Biochemist: A phenylalanine on a strand stands out in this site on ThiS, a sulfur carrier protein from Shewanella. The target sequence is: MINIFINDEIEQVELETCLYNVLEAYASKKGIKLAAIAVAVNGSVVPRATWQQTQCQANDKLELFSVVAGG

The starting binder is a nanobody, numbered sequentially rather than by an antibody scheme: QVQLVESGGGLVQPGGSLRLSCAASGFTFSNYVEGWFRQDPGKEREFVAALWSAGGSTAYADSVKGRFTISRDNAKNTLYLQMNNPKPEDTAVYYCARRPLSRDGGGSSGKMYWGQGTQVTVSS

This is the structural model for those sequences.
């Protein structure tokens, strides 16, 4: 398990987990559609087409732009 | 206090163009992501485009990539969405939004700030 940060919240993910899986799990947990997310990792935007080939590293800082579920 | 005000919406024909504006005022944070969402009646808001203030990186929804361009005029503190070659399915209320980004892990609420929305209608 490694720690990453999603919008300043610490999350634990398995080593070598791809960004797609991290985002899918987060979106499911928050009730957000995966299609409604844009992400930058450590200040660099990661295109949606590359999420499955992008692995998260320890202490990665993910910045999401998404609609928060609710109401 | 803080405010986002959208403008530039209206009726446009397929194959035409329209530029939306979002004037921001009262914000004190310098590191943020801003962008556009849209919503049909009775549906959830969907992501359209985003721009990170640091570095100027952009992201687009697949449905608008290559047709819409997000940009910013820093002197006017105004965000733009250039809508080229709009299609009837682009008809929606367009909302501009801004979210502060933490730089040092000190924590913030991560609150999204929203405008009131501007209607874009693409005639069939």
């Amino acid at each position: 398990m490694i720690n990453i940060f999603i919008n300043d919240e610490i999350e634990q993910v398995e080593l070598e987990t791809c960004l797609y899986n991290v985002l899918e799990a987060y979106a499911s947990k928050k009730g957000i559609k995966l299609a409604a997310i844009a992400v930058a990792v450590n200040g660099s935007v990661v295109p949606r087409a590359t999420w499955q080939q992008t692995q998260c590293q320890a202490n990665d800082k993910l910045e999401l732009f998404s609609v928060v579920a609710g109401g | 206090q803080v405010q986002l005000v959208e403008s530039g919406g209206g009726l446009v024909q397929p194959g035409g163009s329209l530029r939306l504006s979002c004037a921001a005022s009262g914000f004190t944070f310098s590191n943020y992501v801003e962008g556009w969402f849209r919503q049909d009646p009775g549906k959830e808001r969907e992501f359209v485009a985003a721009l990170w203030s640091a570095g100027g990186s952009t992201a687009y929804a697949d449905s608008v990539k290559g047709r819409f361009t997000i940009s910013r005029d820093n002197a006017k503190n105004t965000l733009y969405l250039q809508m080229n070659n709009p299609k009837p399915e682009d008809t929606a209320v367009y909302y501009c939004a801004r979210r502060p980004l933490s730089r040092d892990g000190g924590g913030s609420s991560g609150k999204m700030y929203w405008g009131q929305g501007t209607q874009v209608t693409v005639s069939s």

Structural biologist: That residue is the target's Phe65, surrounded by the binder's Val33, Phe37, Phe47, Ala50, Ala97, Arg99 and Met112. Every structure and outcome here is computed, with a model's judgment of the interface standing in for an assay. Each step edits the incumbent, the best design so far. Edited residues are always the binder's, and their partners the target's.

Biochemist: What comes of glycine 55 to lysine in CDR2, with leucine 101 to phenylalanine and serine 102 to asparagine in CDR3?

Structural biologist: Gly55 has no steady partner, Leu101 lies against Glu63, and Ser102 hydrogen-bonds to Asp8 and, through backbone, Lys61. Predicted binding is improved, and all three edits stay. Lys55 meets Gly43 and hydrogen-bonds to Ser44 and the Asn42 backbone. Phe101 spans Asn7 and Glu63, while Asn102 makes a backbone hydrogen bond with Asp8. The binder's Glu44 also gains a salt bridge to Lys33. The longer side chains probably help by reaching the target's loops.

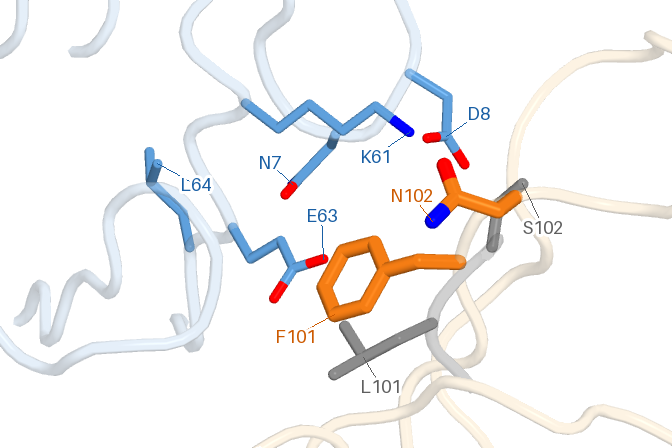
Leucine 101 to phenylalanine and serine 102 to asparagine near Asn7, Asp8 and Glu63, with old side chains gray, new ones orange and target residues blue. Throughout, dashed lines are the polar contacts of just the one model drawn; the discussion ignores those that don't recur across predictions.

Biochemist: And glycine 35 to methionine, tryptophan 52 to lysine and serine 57 to aspartate?

Structural biologist: Gly35 in CDR1 grazes Phe65. In CDR2, Trp52 covers Ala38, Val39, Ala40, Val45, Glu63 and Phe65, hydrogen-bonding to the Glu63 backbone; Ser57 touches Val45 and bonds to the Gly43 backbone. These edits are expected to reduce affinity sharply. No reliable pose emerges, perhaps because lysine cannot replace a broad ring on a largely nonpolar patch.

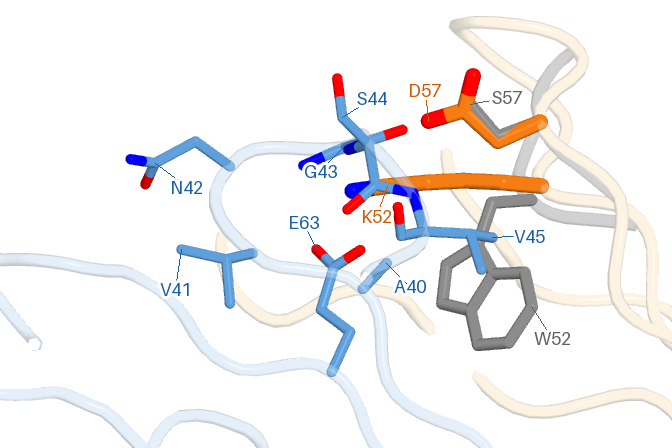
Tryptophan 52 to lysine and serine 57 to aspartate, overlaid on the incumbent's pose near Ala40 and Val45.

Biochemist: What about valine 33 to methionine and tryptophan 52 to tyrosine?

Structural biologist: Val33 in CDR1 rests on Phe65, beside Trp52's patch. Predicted binding is reduced, and the placement becomes uncertain. Tyrosine may cover too little, or methionine may crowd Phe65.

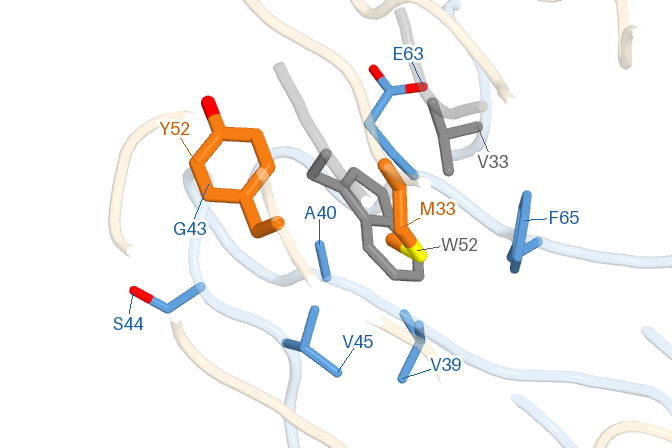
Tryptophan 52 to tyrosine and valine 33 to methionine near Ala40, Val45 and Phe65.

Biochemist: How do alanine 59 to aspartate and arginine 99 to valine fare?

Structural biologist: Ala59 in CDR2 touches Val45, and Arg99 in CDR3 now lies against Asn7. The pair is expected to enhance affinity and joins the incumbent. Asp59 keeps Val45, while Val99 meets Phe65. The binder's Met112 gains Ser66, though Trp52 loses Phe65. A compact nonpolar side chain plausibly suits that ring better than arginine.

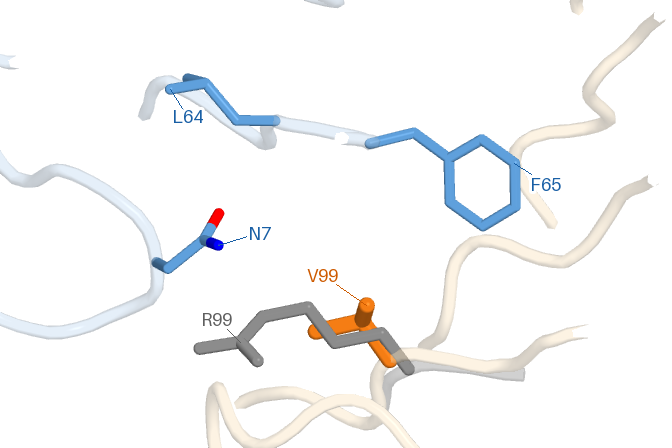
Arginine 99 to valine near Asn7 and Phe65.

Biochemist: Suppose we take asparagine 31 to isoleucine, valine 33 to threonine and alanine 50 to methionine?

Structural biologist: Asn31 in CDR1 hydrogen-bonds to Glu63, while Val33 and CDR2's Ala50 flank Phe65. Predicted binding is greatly reduced, with no dependable pose. Added polarity and bulk may spoil the pocket around the ring.

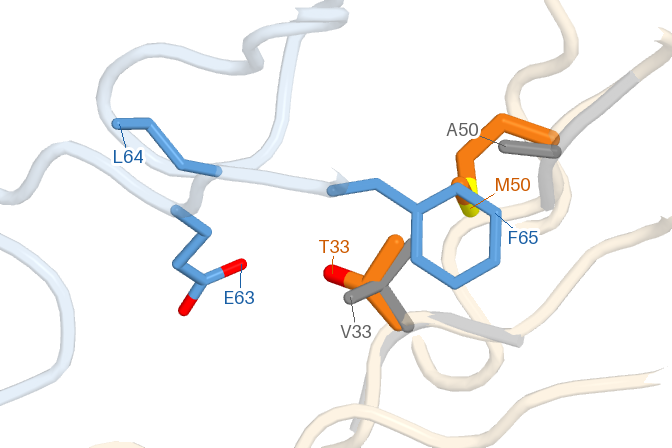
Alanine 50 to methionine and valine 33 to threonine, overlaid on the incumbent's pose near Phe65.

Biochemist: And glycine 35 to leucine, lysine 55 to arginine and serine 109 to phenylalanine?

Structural biologist: Gly35 skims Phe65, Lys55 holds the loop from Asn42 to Ser44, and CDR3's Ser109 hydrogen-bonds to Asp8. A large reduction in affinity is expected. The model cannot place this binder reliably; all three side chains grow, so crowding is possible.

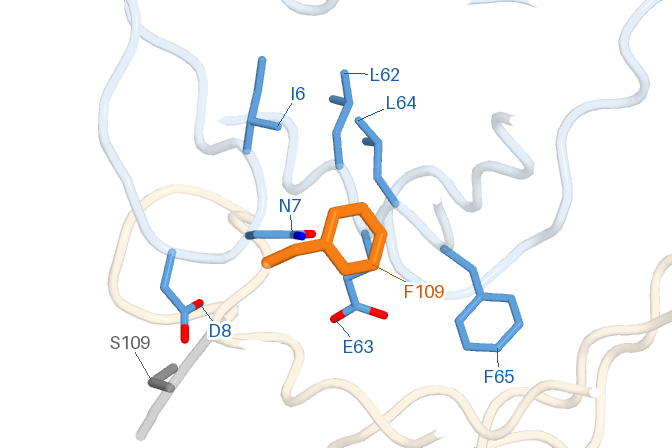
Serine 109 to phenylalanine, overlaid on the incumbent's pose near Asn7 and Asp8.

Biochemist: What happens with glutamate 34 to valine and methionine 112 to valine?

Structural biologist: Glu34 in CDR1 hardly reaches Phe65, whereas Met112 in CDR3 contacts both Phe65 and Ser66. Predicted binding is much reduced, and the docking is unresolved. Valine may be too short to replace methionine.

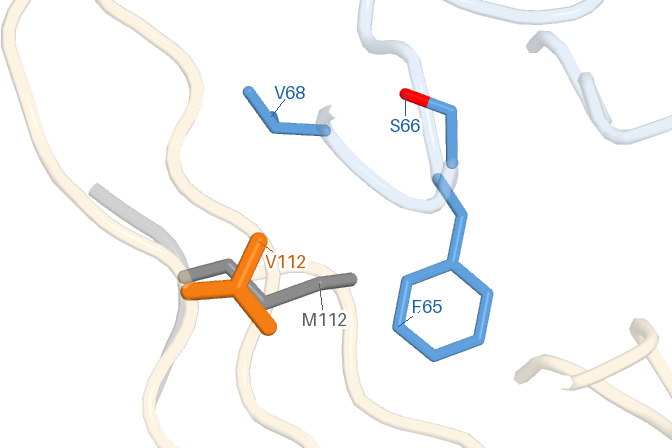
Methionine 112 to valine, overlaid on the incumbent's pose near Phe65 and Ser66.

Biochemist: Then asparagine 31 to phenylalanine, glycine 35 to aspartate and valine 99 to alanine?

Structural biologist: Asn31 bonds to Glu63; Gly35 borders Phe65 and Val99 presses against it. This set is expected to reduce affinity severely. No convincing complex forms, possibly because the pocket gains a charge while losing nonpolar surface.

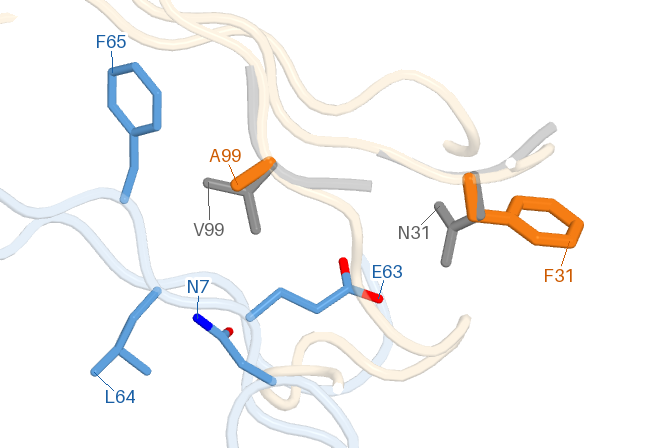
Valine 99 to alanine and asparagine 31 to phenylalanine, overlaid on the incumbent's pose near Glu63 and Phe65.

Biochemist: How about alanine 50 to histidine, aspartate 59 to glutamate and methionine 112 to leucine?

Structural biologist: Ala50 and Met112 line the Phe65 pocket, and Asp59 touches Val45. Predicted binding is strongly reduced, without a trustworthy pose. As with methionine, the space at 50 may be too small for histidine.

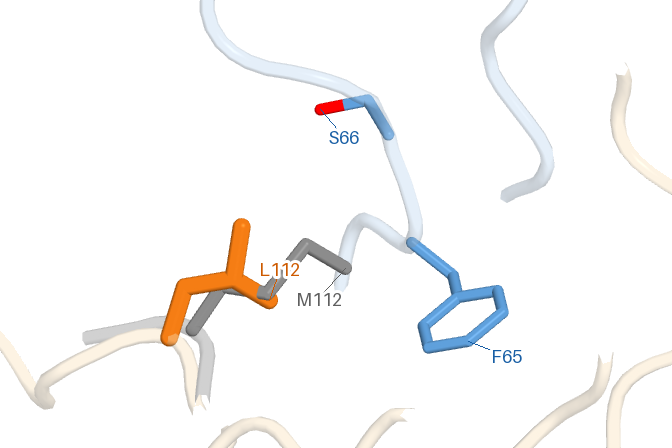
Methionine 112 to leucine, overlaid on the incumbent's pose near Phe65 and Ser66.

Biochemist: And valine 33 to threonine, glycine 35 to histidine and serine 109 to aspartate?

Structural biologist: The first two adjoin Phe65, and Ser109 bonds to Asp8. The expected affinity is reduced by a wide margin, and no pose is credible. The pocket would become more polar, and Asp109 might repel Asp8.

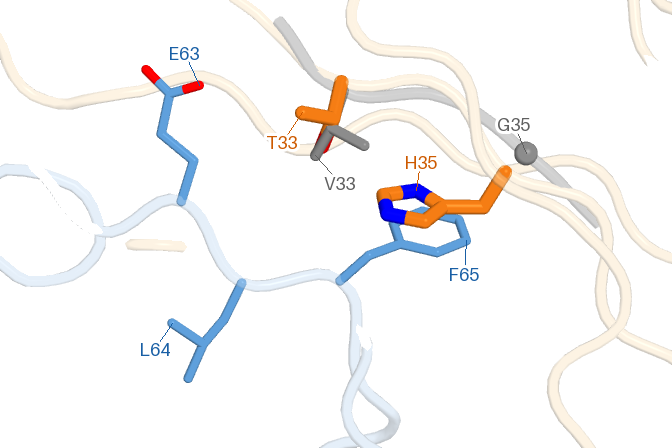
Valine 33 to threonine and glycine 35 to histidine, overlaid on the incumbent's pose near Phe65.

Biochemist: What of asparagine 31 to proline and phenylalanine 101 to tyrosine?

Structural biologist: Both old residues contact Glu63, and Phe101 also covers Asn7. Predicted binding is heavily reduced, leaving the arrangement undetermined. Proline could distort CDR1, or tyrosine's hydroxyl could fit poorly.

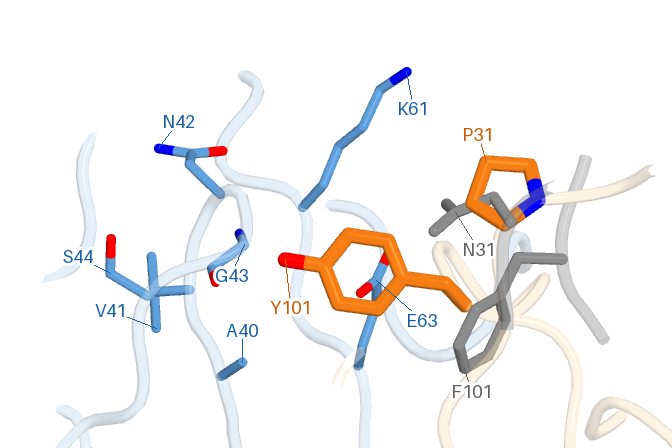
Phenylalanine 101 to tyrosine and asparagine 31 to proline, overlaid on the incumbent's pose near Lys61 and Glu63.

Biochemist: Take glycine 35 to glutamate, threonine 58 to aspartate and asparagine 102 to phenylalanine.

Structural biologist: Gly35 brushes Phe65, CDR2's Thr58 brushes Val45, and Asn102 has its backbone bond with Asp8. They are expected to reduce affinity drastically. The binder finds no clear placement; burying glutamate beside Phe65 is one plausible cost.

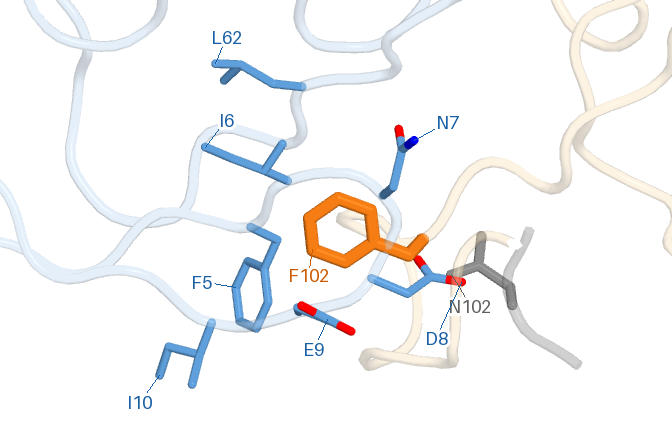
Asparagine 102 to phenylalanine, overlaid on the incumbent's pose near Asn7 and Asp8.

Biochemist: And lysine 55 to arginine, aspartate 59 to asparagine and phenylalanine 101 to serine?

Structural biologist: Lys55 grips the Asn42 loop, Asp59 meets Val45, and Phe101 spans Asn7 and Glu63. Predicted binding is sharply reduced, with no settled pose. Serine would likely leave much of the ring's footprint bare.

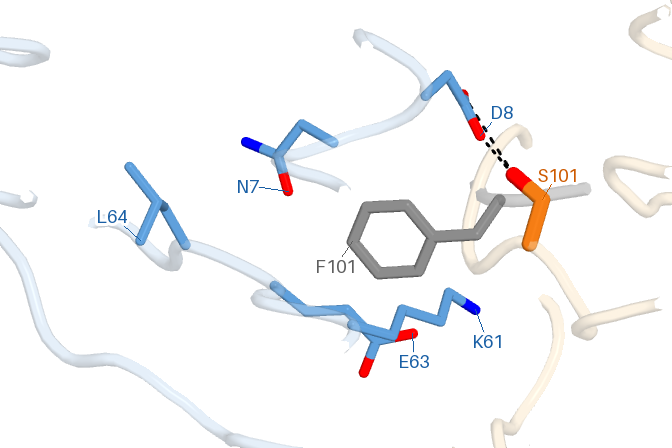
Phenylalanine 101 to serine near Asn7 and Glu63.

Biochemist: What follows from valine 33 to leucine, aspartate 59 to alanine and phenylalanine 101 to asparagine?

Structural biologist: Their present partners are Phe65, Val45, and Asn7 with Glu63, respectively. The step is expected to reduce affinity greatly, and the pose is unreliable. Earlier incumbents tolerate Ala59, so suspicion falls on crowding at 33 or lost packing at 101.

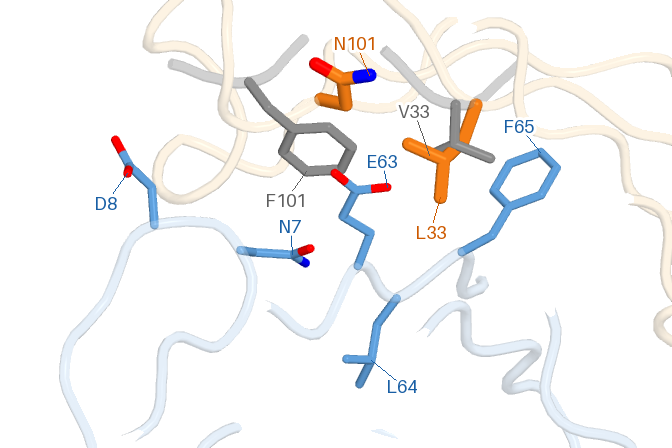
Phenylalanine 101 to asparagine and valine 33 to leucine near Asn7, Glu63 and Phe65.

Biochemist: And tryptophan 52 to methionine with threonine 58 to phenylalanine?

Structural biologist: Trp52 covers Ala38 through Ala40, Val45 and Glu63; Thr58 only skims Val45. Predicted binding is reduced. The binder shifts, with Met52 on Gly43 and Phe58 grazing Val45 and Pro47. New contacts appear elsewhere, but the bond from Asn31 to Glu63 and the salt bridge to Lys33 vanish. This suggests that tryptophan helps fix the orientation.

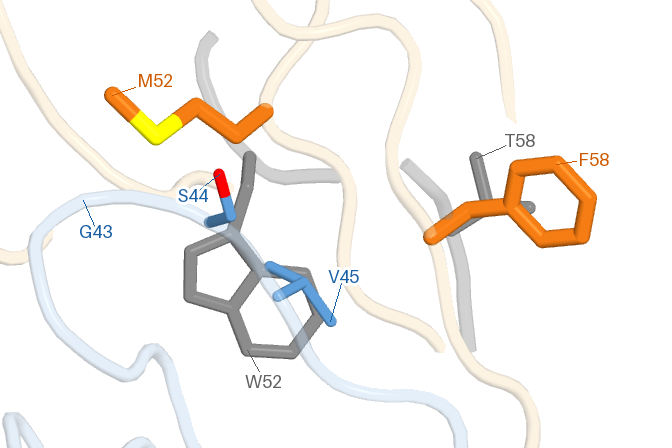
Tryptophan 52 to methionine and threonine 58 to phenylalanine near Gly43 and Val45, with the old binder overlaid on the new pose.

Biochemist: How about phenylalanine 29 to serine, asparagine 31 to aspartate and serine 109 to glycine?

Structural biologist: Phe29 in CDR1 has no steady partner; Asn31 bonds to Glu63 and Ser109 to Asp8. Predicted binding is improved, making this the incumbent. Ser29 stays clear of the target, Gly109 only grazes Asp8, and the binder's Ser57 moves its bond from the Gly43 backbone to that of Val45. Asp31 forms a salt bridge with Lys61, which may outweigh the like charge of nearby Glu63.

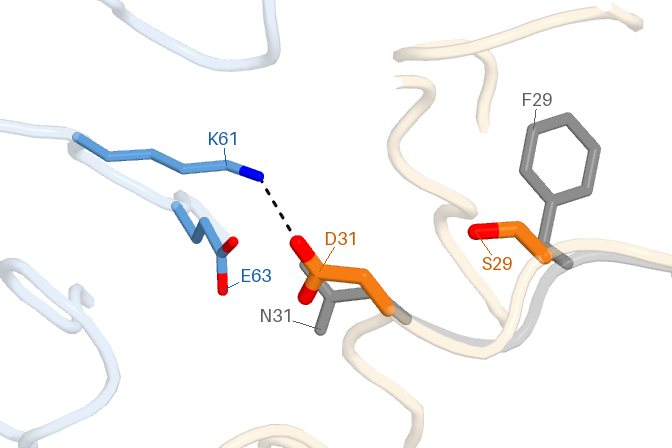
Asparagine 31 to aspartate and phenylalanine 29 to serine, with Lys61 and Glu63.

Biochemist: And serine 53 to threonine and glycine 56 to aspartate in CDR2, with aspartate 104 to serine in CDR3?

Structural biologist: None of these touches the target steadily. Together they are expected to enhance affinity, and they are kept. The replacements make no steady contacts either, although the binder's Trp52 regains Phe65. The contacts leave the gain largely unexplained.

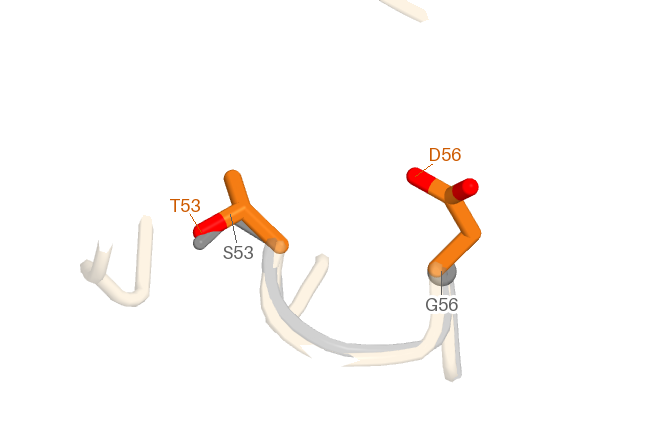
Serine 53 to threonine and glycine 56 to aspartate, with no target residue close enough to draw.

Biochemist: What about aspartate 31 to asparagine, glycine 35 to serine and alanine 54 to threonine?

Structural biologist: Asp31 sits near Glu63, its salt bridge no longer evident. Gly35 skims Phe65, and CDR2's Ala54 skims Gly43. Predicted binding is greatly reduced, with no secure pose. Earlier incumbents accommodate Asn31, so even serine may be too large at 35, though Thr54 could also be responsible.

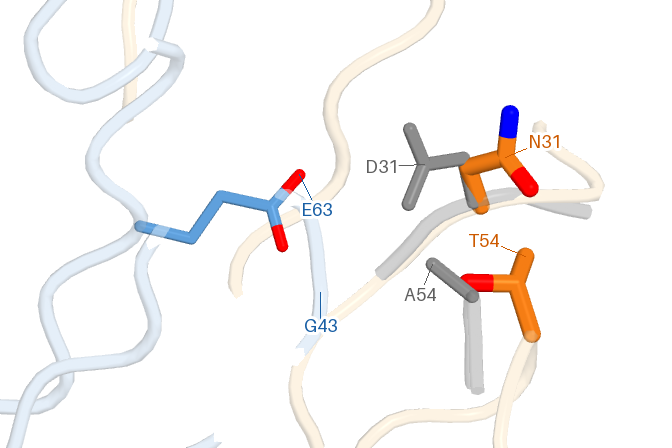
Aspartate 31 to asparagine and alanine 54 to threonine, overlaid on the incumbent's pose near Gly43 and Glu63.

Biochemist: Which design is best overall?

Structural biologist: The incumbent that adds Thr53, Asp56 and Ser104 to the earlier retained edits. Its predicted binding is greatly improved over the start, and the modelled interface is moderately confident. Its sequence is: QVQLVESGGGLVQPGGSLRLSCAASGFTSSDYVEGWFRQDPGKEREFVAALWTAKDSTDYADSVKGRFTISRDNAKNTLYLQMNNPKPEDTAVYYCARVPFNRSGGGSGGKMYWGQGTQVTVSS

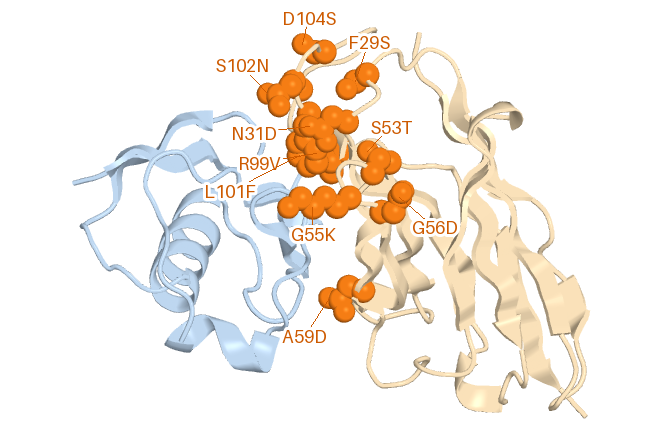
The final complex, target pale blue and binder pale orange, with side chains that differ from the start as orange spheres.

Biochemist: So what does this target want from a binder?

Structural biologist: The predictions favor a snug nonpolar pocket for the target's Phe65, built from the binder's Val33, Ala50, Ala97, Met112 and framework Phe37 and Phe47, with glycine at 35 and valine at 99. They favor tryptophan at 52 across the neighboring strands and phenylalanine at 101 over Asn7 and Glu63. Around the rim, polar partners suit the target's loops: Lys55 for the Asn42 backbone, Ser57 for the Val45 backbone, Asn102 for Asp8 and Glu44 for Lys33.

Because the edits come in groups, no single one is proven responsible. Still, the predictions argue against any side chain at 35, extra bulk or polarity around the target's Phe65, and giving up the large rings at binder positions 52 and 101.